A nanobody against a Filifactor DUF2922 protein

The target is a DUF2922 domain-containing protein from Filifactor, possibly just one domain of it. The site is one face of a helix, with neighbouring strands and loops.

Target sequence: MTETLSLEFKKDNGKKFTMALPYAKKPVEQADVKTLVQHILTEGVFVFADGSKLVNLEKVVLVTKNEEEVEVSM

Starting nanobody: QVQLVESGGGLVQPGGSLRLSCVASGFTVSSYNMNWFRQAPGKEREFVAGVFVSLGITYYADSVKGRFTVSRDDAKNTVYLQMNSLKPEDTGVYYCKRYSRRPPLTLWGQGTQVTVSS

A model of the two together, with the target as the first chain:
């Protein structure tokens, strides 16, 4: 089972950017996500080649992936 | 007093590897969000990698993701940056930072030089 915290940002050019953060520790508290997002926005964590910058957070998703192995007799 | 001291920089060929160390004094690294930044000549300091303790995650600038790994050794009170598949574009002075939303609590190391050149 894998859990990924997915953060979707809007850039100042109107396009979107999604940051995937694997292995997020549960429970995912709103306050912790808020602090992380504020850090990302204030510290210039991402610098894009076209000069665009992140301006706000659009969406936060915790993605859970389960894989179940199916045995196939050949 | 609190301080951060980086080491492990040097001259390396493209495709090579280096491991940087950031030794902390006066506080416990595992209790703080620790970051790595770098600065190339004539450019502004840019984010490289970080640890966000309360969420238990590490996160990376796109330019280094998959090549660099941040880790720590709590017994040595040290944060590491393992740099693999180094490129000339990775050249710069690498800084360790203790992140804080309150500026007086922000702490920077003095930096260690990394040069990637053939």
């Amino acid at each position: 089972m894998t859990e990924t915290l997915s953060l979707e940002f809007k850039k100042d050019n109107g396009k979107k950017f999604t940051m995937a953060l694997p292995y997020a520790k549960k429970p995912v508290e709103q306050a912790d996500v808020k602090t992380l997002v504020q850090h990302i926005l204030t510290e210039g964590v991402f610098v894009f080649a076209d000069g665009s910058k992140l301006v706000n957070l659009e969406k936060v998703v915790l993605v859970t992936k389960n894989e179940e192995e199916v045995e196939v007799s050949m | 007093q609190v301080q951060l001291v980086e080491s492990g920089g040097g001259l390396v060929q493209p495709g090579g590897s280096l491991r940087l160390s950031c030794v902390a004094s006066g506080f416990t690294v595992s209790s703080y969000n620790m970051n790595w930044f770098r600065q190339a000549p004539g450019k502004e300091r840019e984010f490289v990698a970080g640890v966000f303790v309360s969420l238990g995650i590490t996160y990376y600038a796109d330019s280094v993701k998959g090549r660099f790994t941040v880790s720590r050794d709590d017994a040595k009170n040290t944060v590491y940056l393992q740099m693999n598949s180094l490129k000339p574009e990775d050249t710069g002075v690498y800084y360790c930072k203790r992140y804080s939303r309150r500026p007086p609590l922000t702490l920077w190391g003095q930096g260690t030089q990394v040069t990637v050149s053939s």

Numbering is sequential along each chain, not by an antibody scheme. The target's helix offers acidic Asp32, greasy Leu36 and polar Thr35, Gln38 and His39, with Met19, Leu21, Glu43 and Val45 nearby. All structures and binding outcomes here are computed, not measured. Each replacement is made in the incumbent, the best design so far.

1. In the binder's CDR3, Tyr99 lies against the target's His39 and Glu43. Does the Y99F variant lose affinity? No, predicted affinity is preserved, and the incumbent stays. The hydroxyl seems dispensable, although the variant's placement is too uncertain to describe its contacts.

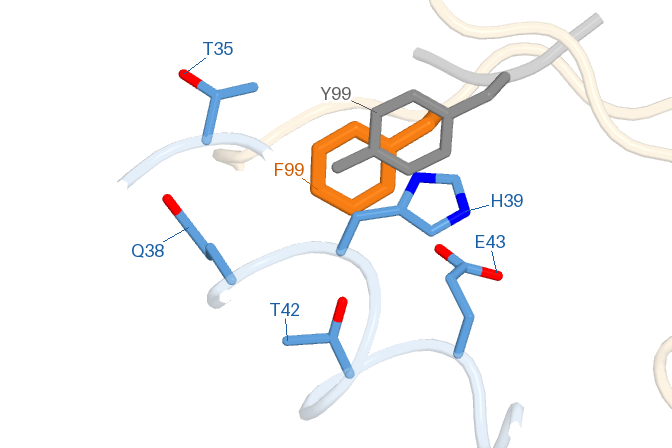
Y99F, with the old side chain gray, the new one orange, and the target's Thr35, Gln38, His39, Thr42 and Glu43 blue. In every panel, a dashed line is a polar contact in that particular model; the text goes by what most predictions agree on, which may be fewer bonds.

2. The binder's Gly56, in CDR2, only grazes the target's Tyr23 and Lys25. Is G56S a stronger binder? No, it is predicted to bind about as well and is not kept. Serine rests against Lys25, apparently tolerated without adding much.

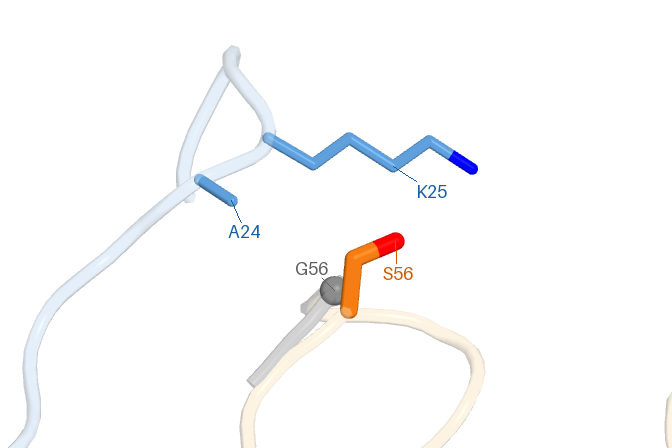
G56S beside the target's Ala24 and Lys25.

3. Tyr59 of CDR2 contacts the target's Met19, Leu36 and His39, and hydrogen-bonds to the histidine. How does Y59D affect affinity? Predicted affinity decreases, and no reliable pose emerges. A short, charged side chain is probably a poor substitute for a ring on this largely greasy patch.

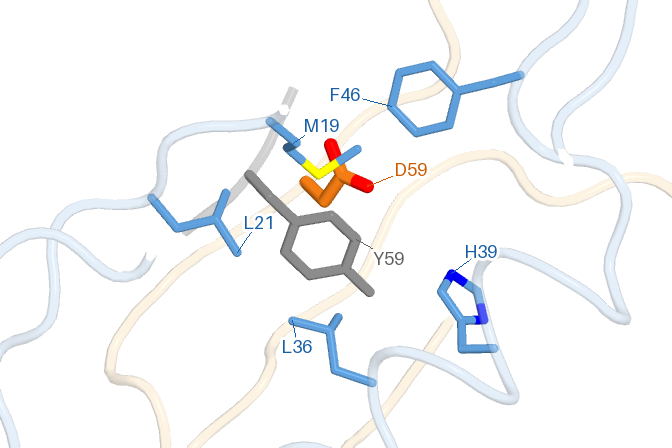
Y59D with the target's Met19, Leu21, Leu36, His39 and Phe46.

4. Asn35 of CDR1 just brushes the target's His39. Can you tell whether N35L improves or worsens binding? It worsens predicted binding and leaves the pose uncertain. So light a contact explains little, though a small polar group may suit this spot.

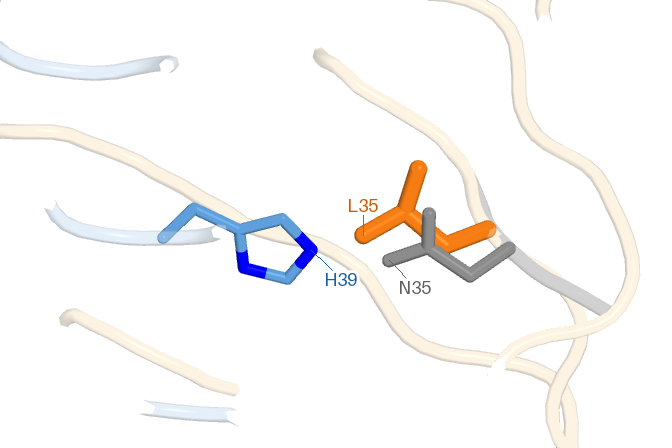
N35L near the target's His39.

5. Return to the binder's Tyr99, against the target's His39 and Glu43. Can Y99R be regarded as beneficial? No, it is predicted to be inconsequential, and tyrosine stays. Arginine touches both residues, hydrogen-bonds to His39 and forms a salt bridge with Glu43, while the binder's Leu55 reaches the target's Val28. The cost of taking charges out of water may offset these gains.

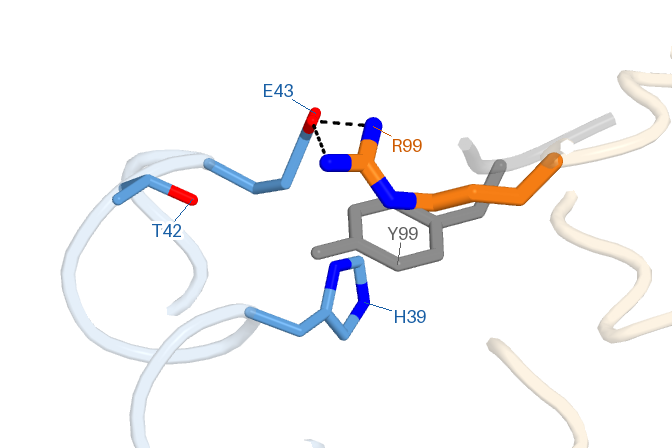
Y99R with the target's His39, Thr42 and Glu43.

6. Suppose N35Y puts a ring where the binder's asparagine skims the target's His39. What happens? Binding is expected to weaken, and the variant cannot be placed with confidence. Like leucine, tyrosine may be too bulky or too greasy here.

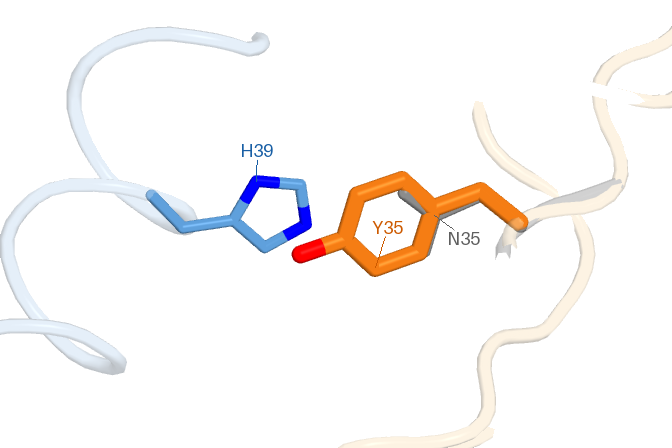
N35Y laid onto the earlier design's pose, near the target's His39.

7. Phe52 of CDR2 rests on the target's helix at Asp32, Thr35 and Leu36. Does the F52L variant lose affinity? Yes, the prediction is a loss, with no dependable pose. Leucine keeps the hydrophobic character but perhaps cannot cover the helix as a flat ring does.

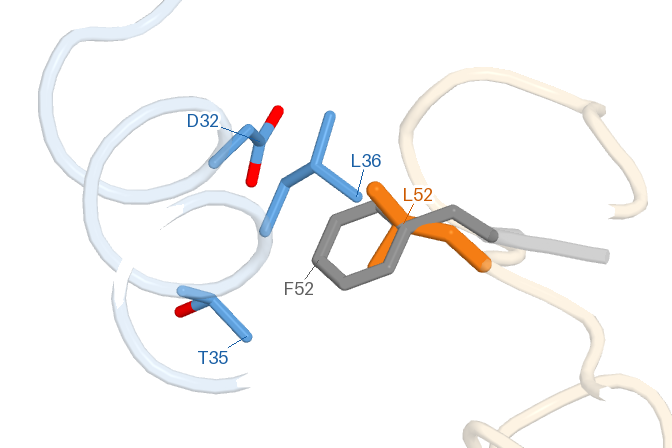
F52L with the target's Asp32, Thr35 and Leu36.

8. F52Y adds a hydroxyl to that same ring over the target's Asp32, Thr35 and Leu36. Is it a stronger binder? No, it is predicted to be weaker, and its position is unresolved. Aromaticity alone seems insufficient; the hydroxyl may lack room or a partner.

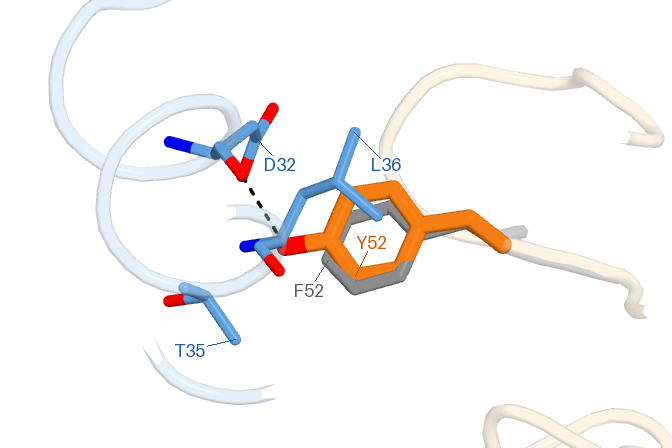
F52Y against the target's Asp32, Thr35 and Leu36.

9. Leu55 of CDR2 touches the target's Asp32 and Leu36, and its backbone hydrogen-bonds to that of Lys25. What is the effect of L55G? Computed affinity decreases, and no clear pose is found. Glycine could still make the backbone bond, so lost packing and a floppier loop are likelier causes.

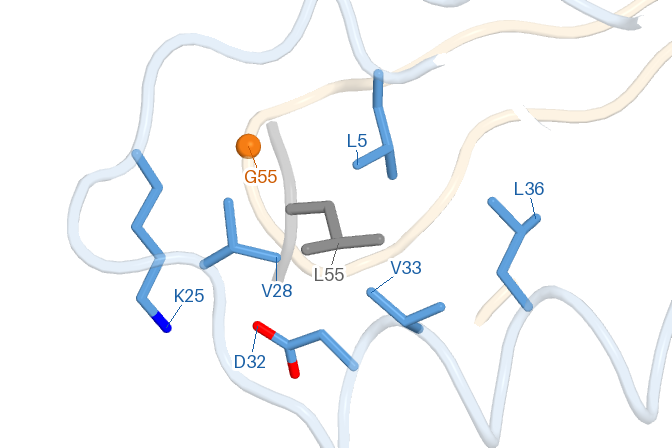
L55G with the target's Leu5, Lys25, Val28, Asp32, Val33 and Leu36.

10. Take the binder's Phe52 again, on the target's Asp32, Thr35 and Leu36. Does F52I improve or worsen binding? It worsens it in the prediction, again without a trustworthy pose. Together, the replacements here suggest a space fitted to an unadorned phenyl ring.

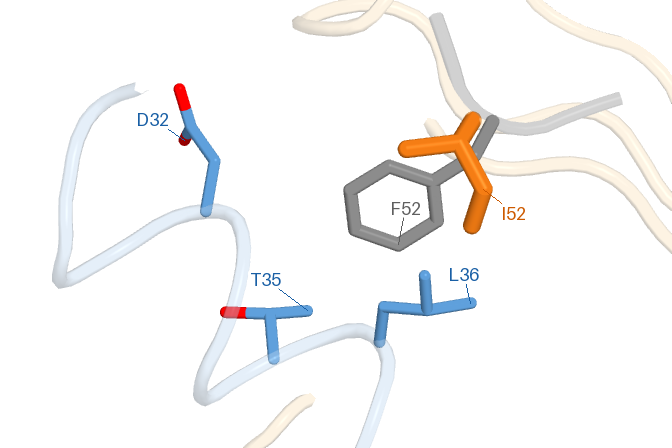
F52I beside the target's Asp32, Thr35 and Leu36.

11. Asn33 of CDR1 makes no lasting contact with the target. Can N33L be regarded as beneficial? Yes, the predicted gain is large, and this design becomes the incumbent. Leucine settles against the target's Thr35, Leu36 and His39, probably filling an unused hydrophobic space. Elsewhere in the binder, Asn35 now hydrogen-bonds to His39, and Tyr99 reaches Thr35 and hydrogen-bonds to Gln38. In exchange, Phe52 loses Leu36 and Ser54 loses its hydrogen bond to Asp32.

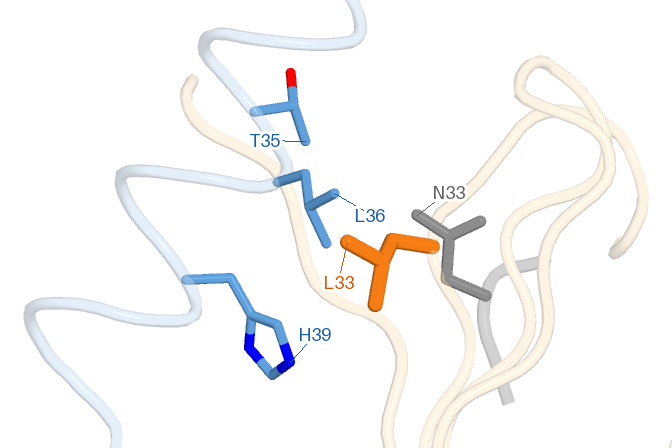
N33L with the target's Thr35, Leu36 and His39.

12. The binder's Tyr99 now spans the target's Thr35, Gln38, His39 and Glu43, hydrogen-bonding to Gln38. Suppose Y99F is introduced here. What happens to binding? Little change is predicted, so the incumbent stands. Phenylalanine keeps the packing without the hydrogen bond, which suggests that coverage matters more than the hydroxyl.

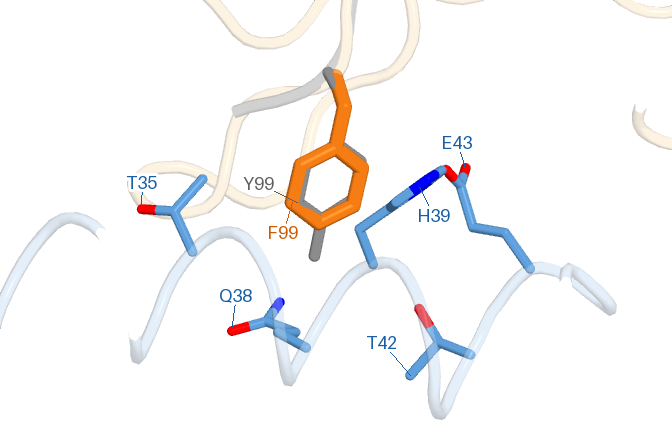
Y99F with the target's Thr35, Gln38, His39, Thr42 and Glu43.

13. The binder's Tyr59 now covers the target's Met19, Leu36, His39 and Val45, still hydrogen-bonding to His39. Does the Y59L variant lose affinity? Yes, predicted affinity falls. Leucine touches only the target's Leu21, and the binder's Ile57 loses Leu36; new contacts by its Asn35, Phe52 and Leu55 apparently do not compensate. Like aspartate, leucine probably lacks the ring's reach and its hydrogen bond.

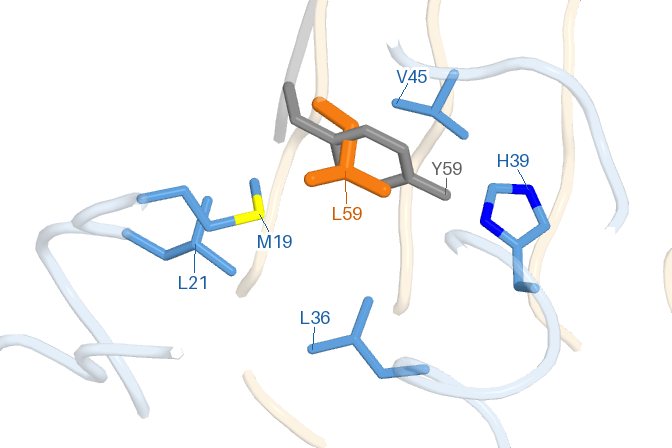
Y59L with the target's Met19, Leu21, Leu36, His39 and Val45.

14. Y99I replaces the binder's ring along the target's Thr35, Gln38, His39 and Glu43. Is this a stronger binder? No, it is modelled as weaker. Isoleucine keeps only His39. The binder's Ser54 regains its bond to Asp32, but its Arg101 loses packing on Lys34 and Gln38 and a hydrogen bond to Thr35. Since phenylalanine and, earlier, arginine were tolerated, this position seems to need reach that isoleucine lacks.

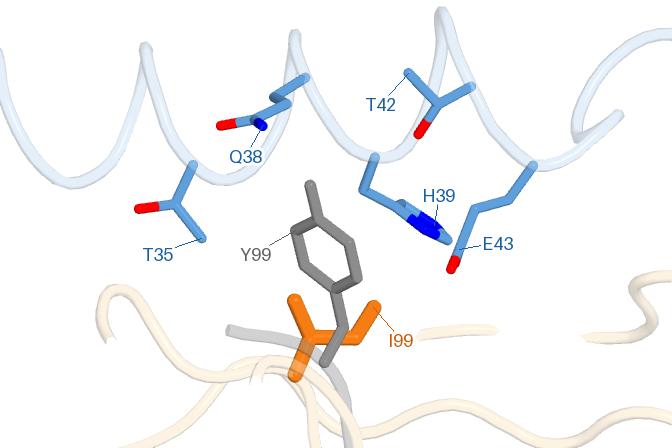
Y99I with the target's Thr35, Gln38, His39, Thr42 and Glu43.

15. Ile57 of CDR2 sits on the target's Leu21 and Leu36. What does I57W do to affinity? Predicted affinity increases, and this design becomes the incumbent, retaining Leu33. Tryptophan keeps those contacts and adds Met19, His39 and Val45, its broad ring plausibly suiting the greasy surface between strands and helix. The binder's Tyr59 gives up Met19 and Leu36, while its Phe37 reaches Glu43. Its Ser54 recovers the bond to Asp32 and takes over from Leu55 the backbone bond to Lys25.

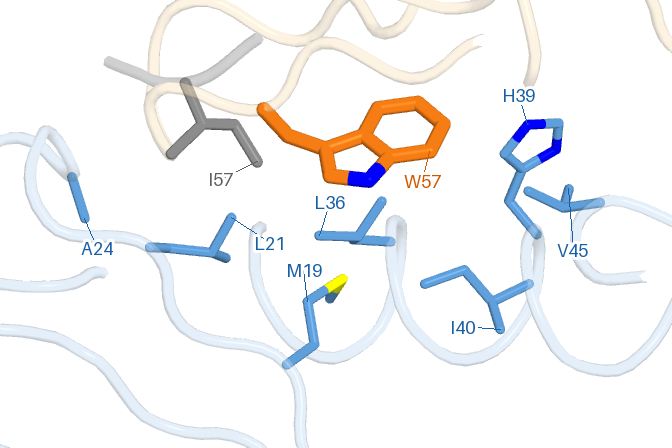
I57W with the target's Met19, Leu21, Ala24, Leu36, His39, Ile40 and Val45.

16. The binder's Leu33 nestles against the target's Thr35, Leu36 and His39. Does its isomer, in L33I, improve or worsen binding? It greatly worsens predicted binding and is not kept. Isoleucine touches the same residues, but the pose shifts. The binder's Phe37 loses Glu43, Phe47 loses His39 and Ser54 loses its backbone bond to Lys25, although Trp57 gains Leu5 and Asp32 and Tyr59 regains Met19. Branching next to the backbone may change how the whole binder seats.

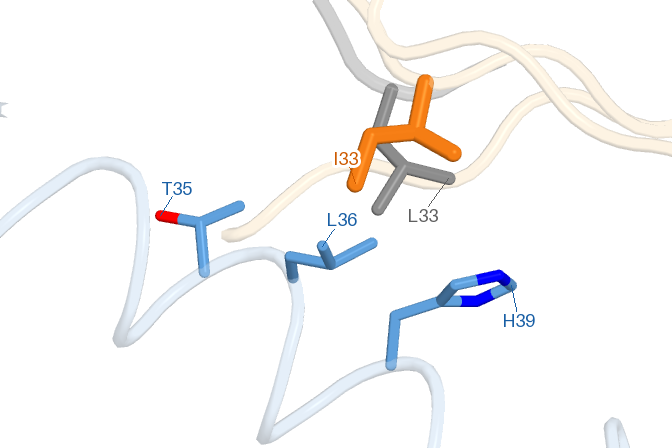
L33I with the target's Thr35, Leu36 and His39.

The best design overall carries N33L and I57W. It is predicted to bind far better than the start, with a confidently modelled interface.

Final nanobody: QVQLVESGGGLVQPGGSLRLSCVASGFTVSSYLMNWFRQAPGKEREFVAGVFVSLGWTYYADSVKGRFTVSRDDAKNTVYLQMNSLKPEDTGVYYCKRYSRRPPLTLWGQGTQVTVSS

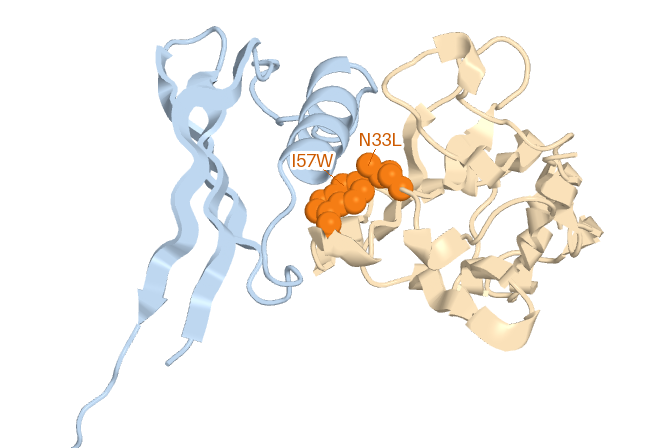
The final complex, target pale blue and binder pale orange, with the side chains changed from the start as orange spheres.

What, then, does this target want? The predictions favor shaped hydrophobic cover for its helix and the adjoining strands. On the binder, that means leucine at 33 against the target's Thr35, Leu36 and His39, and tryptophan at 57 stretching from Met19 and Leu21 to Val45. Phe52 and Leu55 cover the Asp32 end of the helix, Tyr59 now lies on Val45 and Phe46, and position 99 takes a ring or similarly long side chain near His39 and Glu43.

Polar contacts complete the modelled interface. The binder's small Asn35 bonds to the target's His39, and Ser54 to Asp32 and the Lys25 backbone. Its Lys97 pairs with Glu43 and Arg101 engages Thr35 and Gln38, though positions 54, 97 and 101 are not tested by replacement.

The predictions disfavor isoleucine at 33 or 99, bulky hydrophobic residues at 35, glycine at 55, shorter non-aromatic residues at 59, and even close relatives of phenylalanine at 52. An extra salt bridge or hydroxyl at 99 is expected to buy little; on this surface, shape appears to matter more.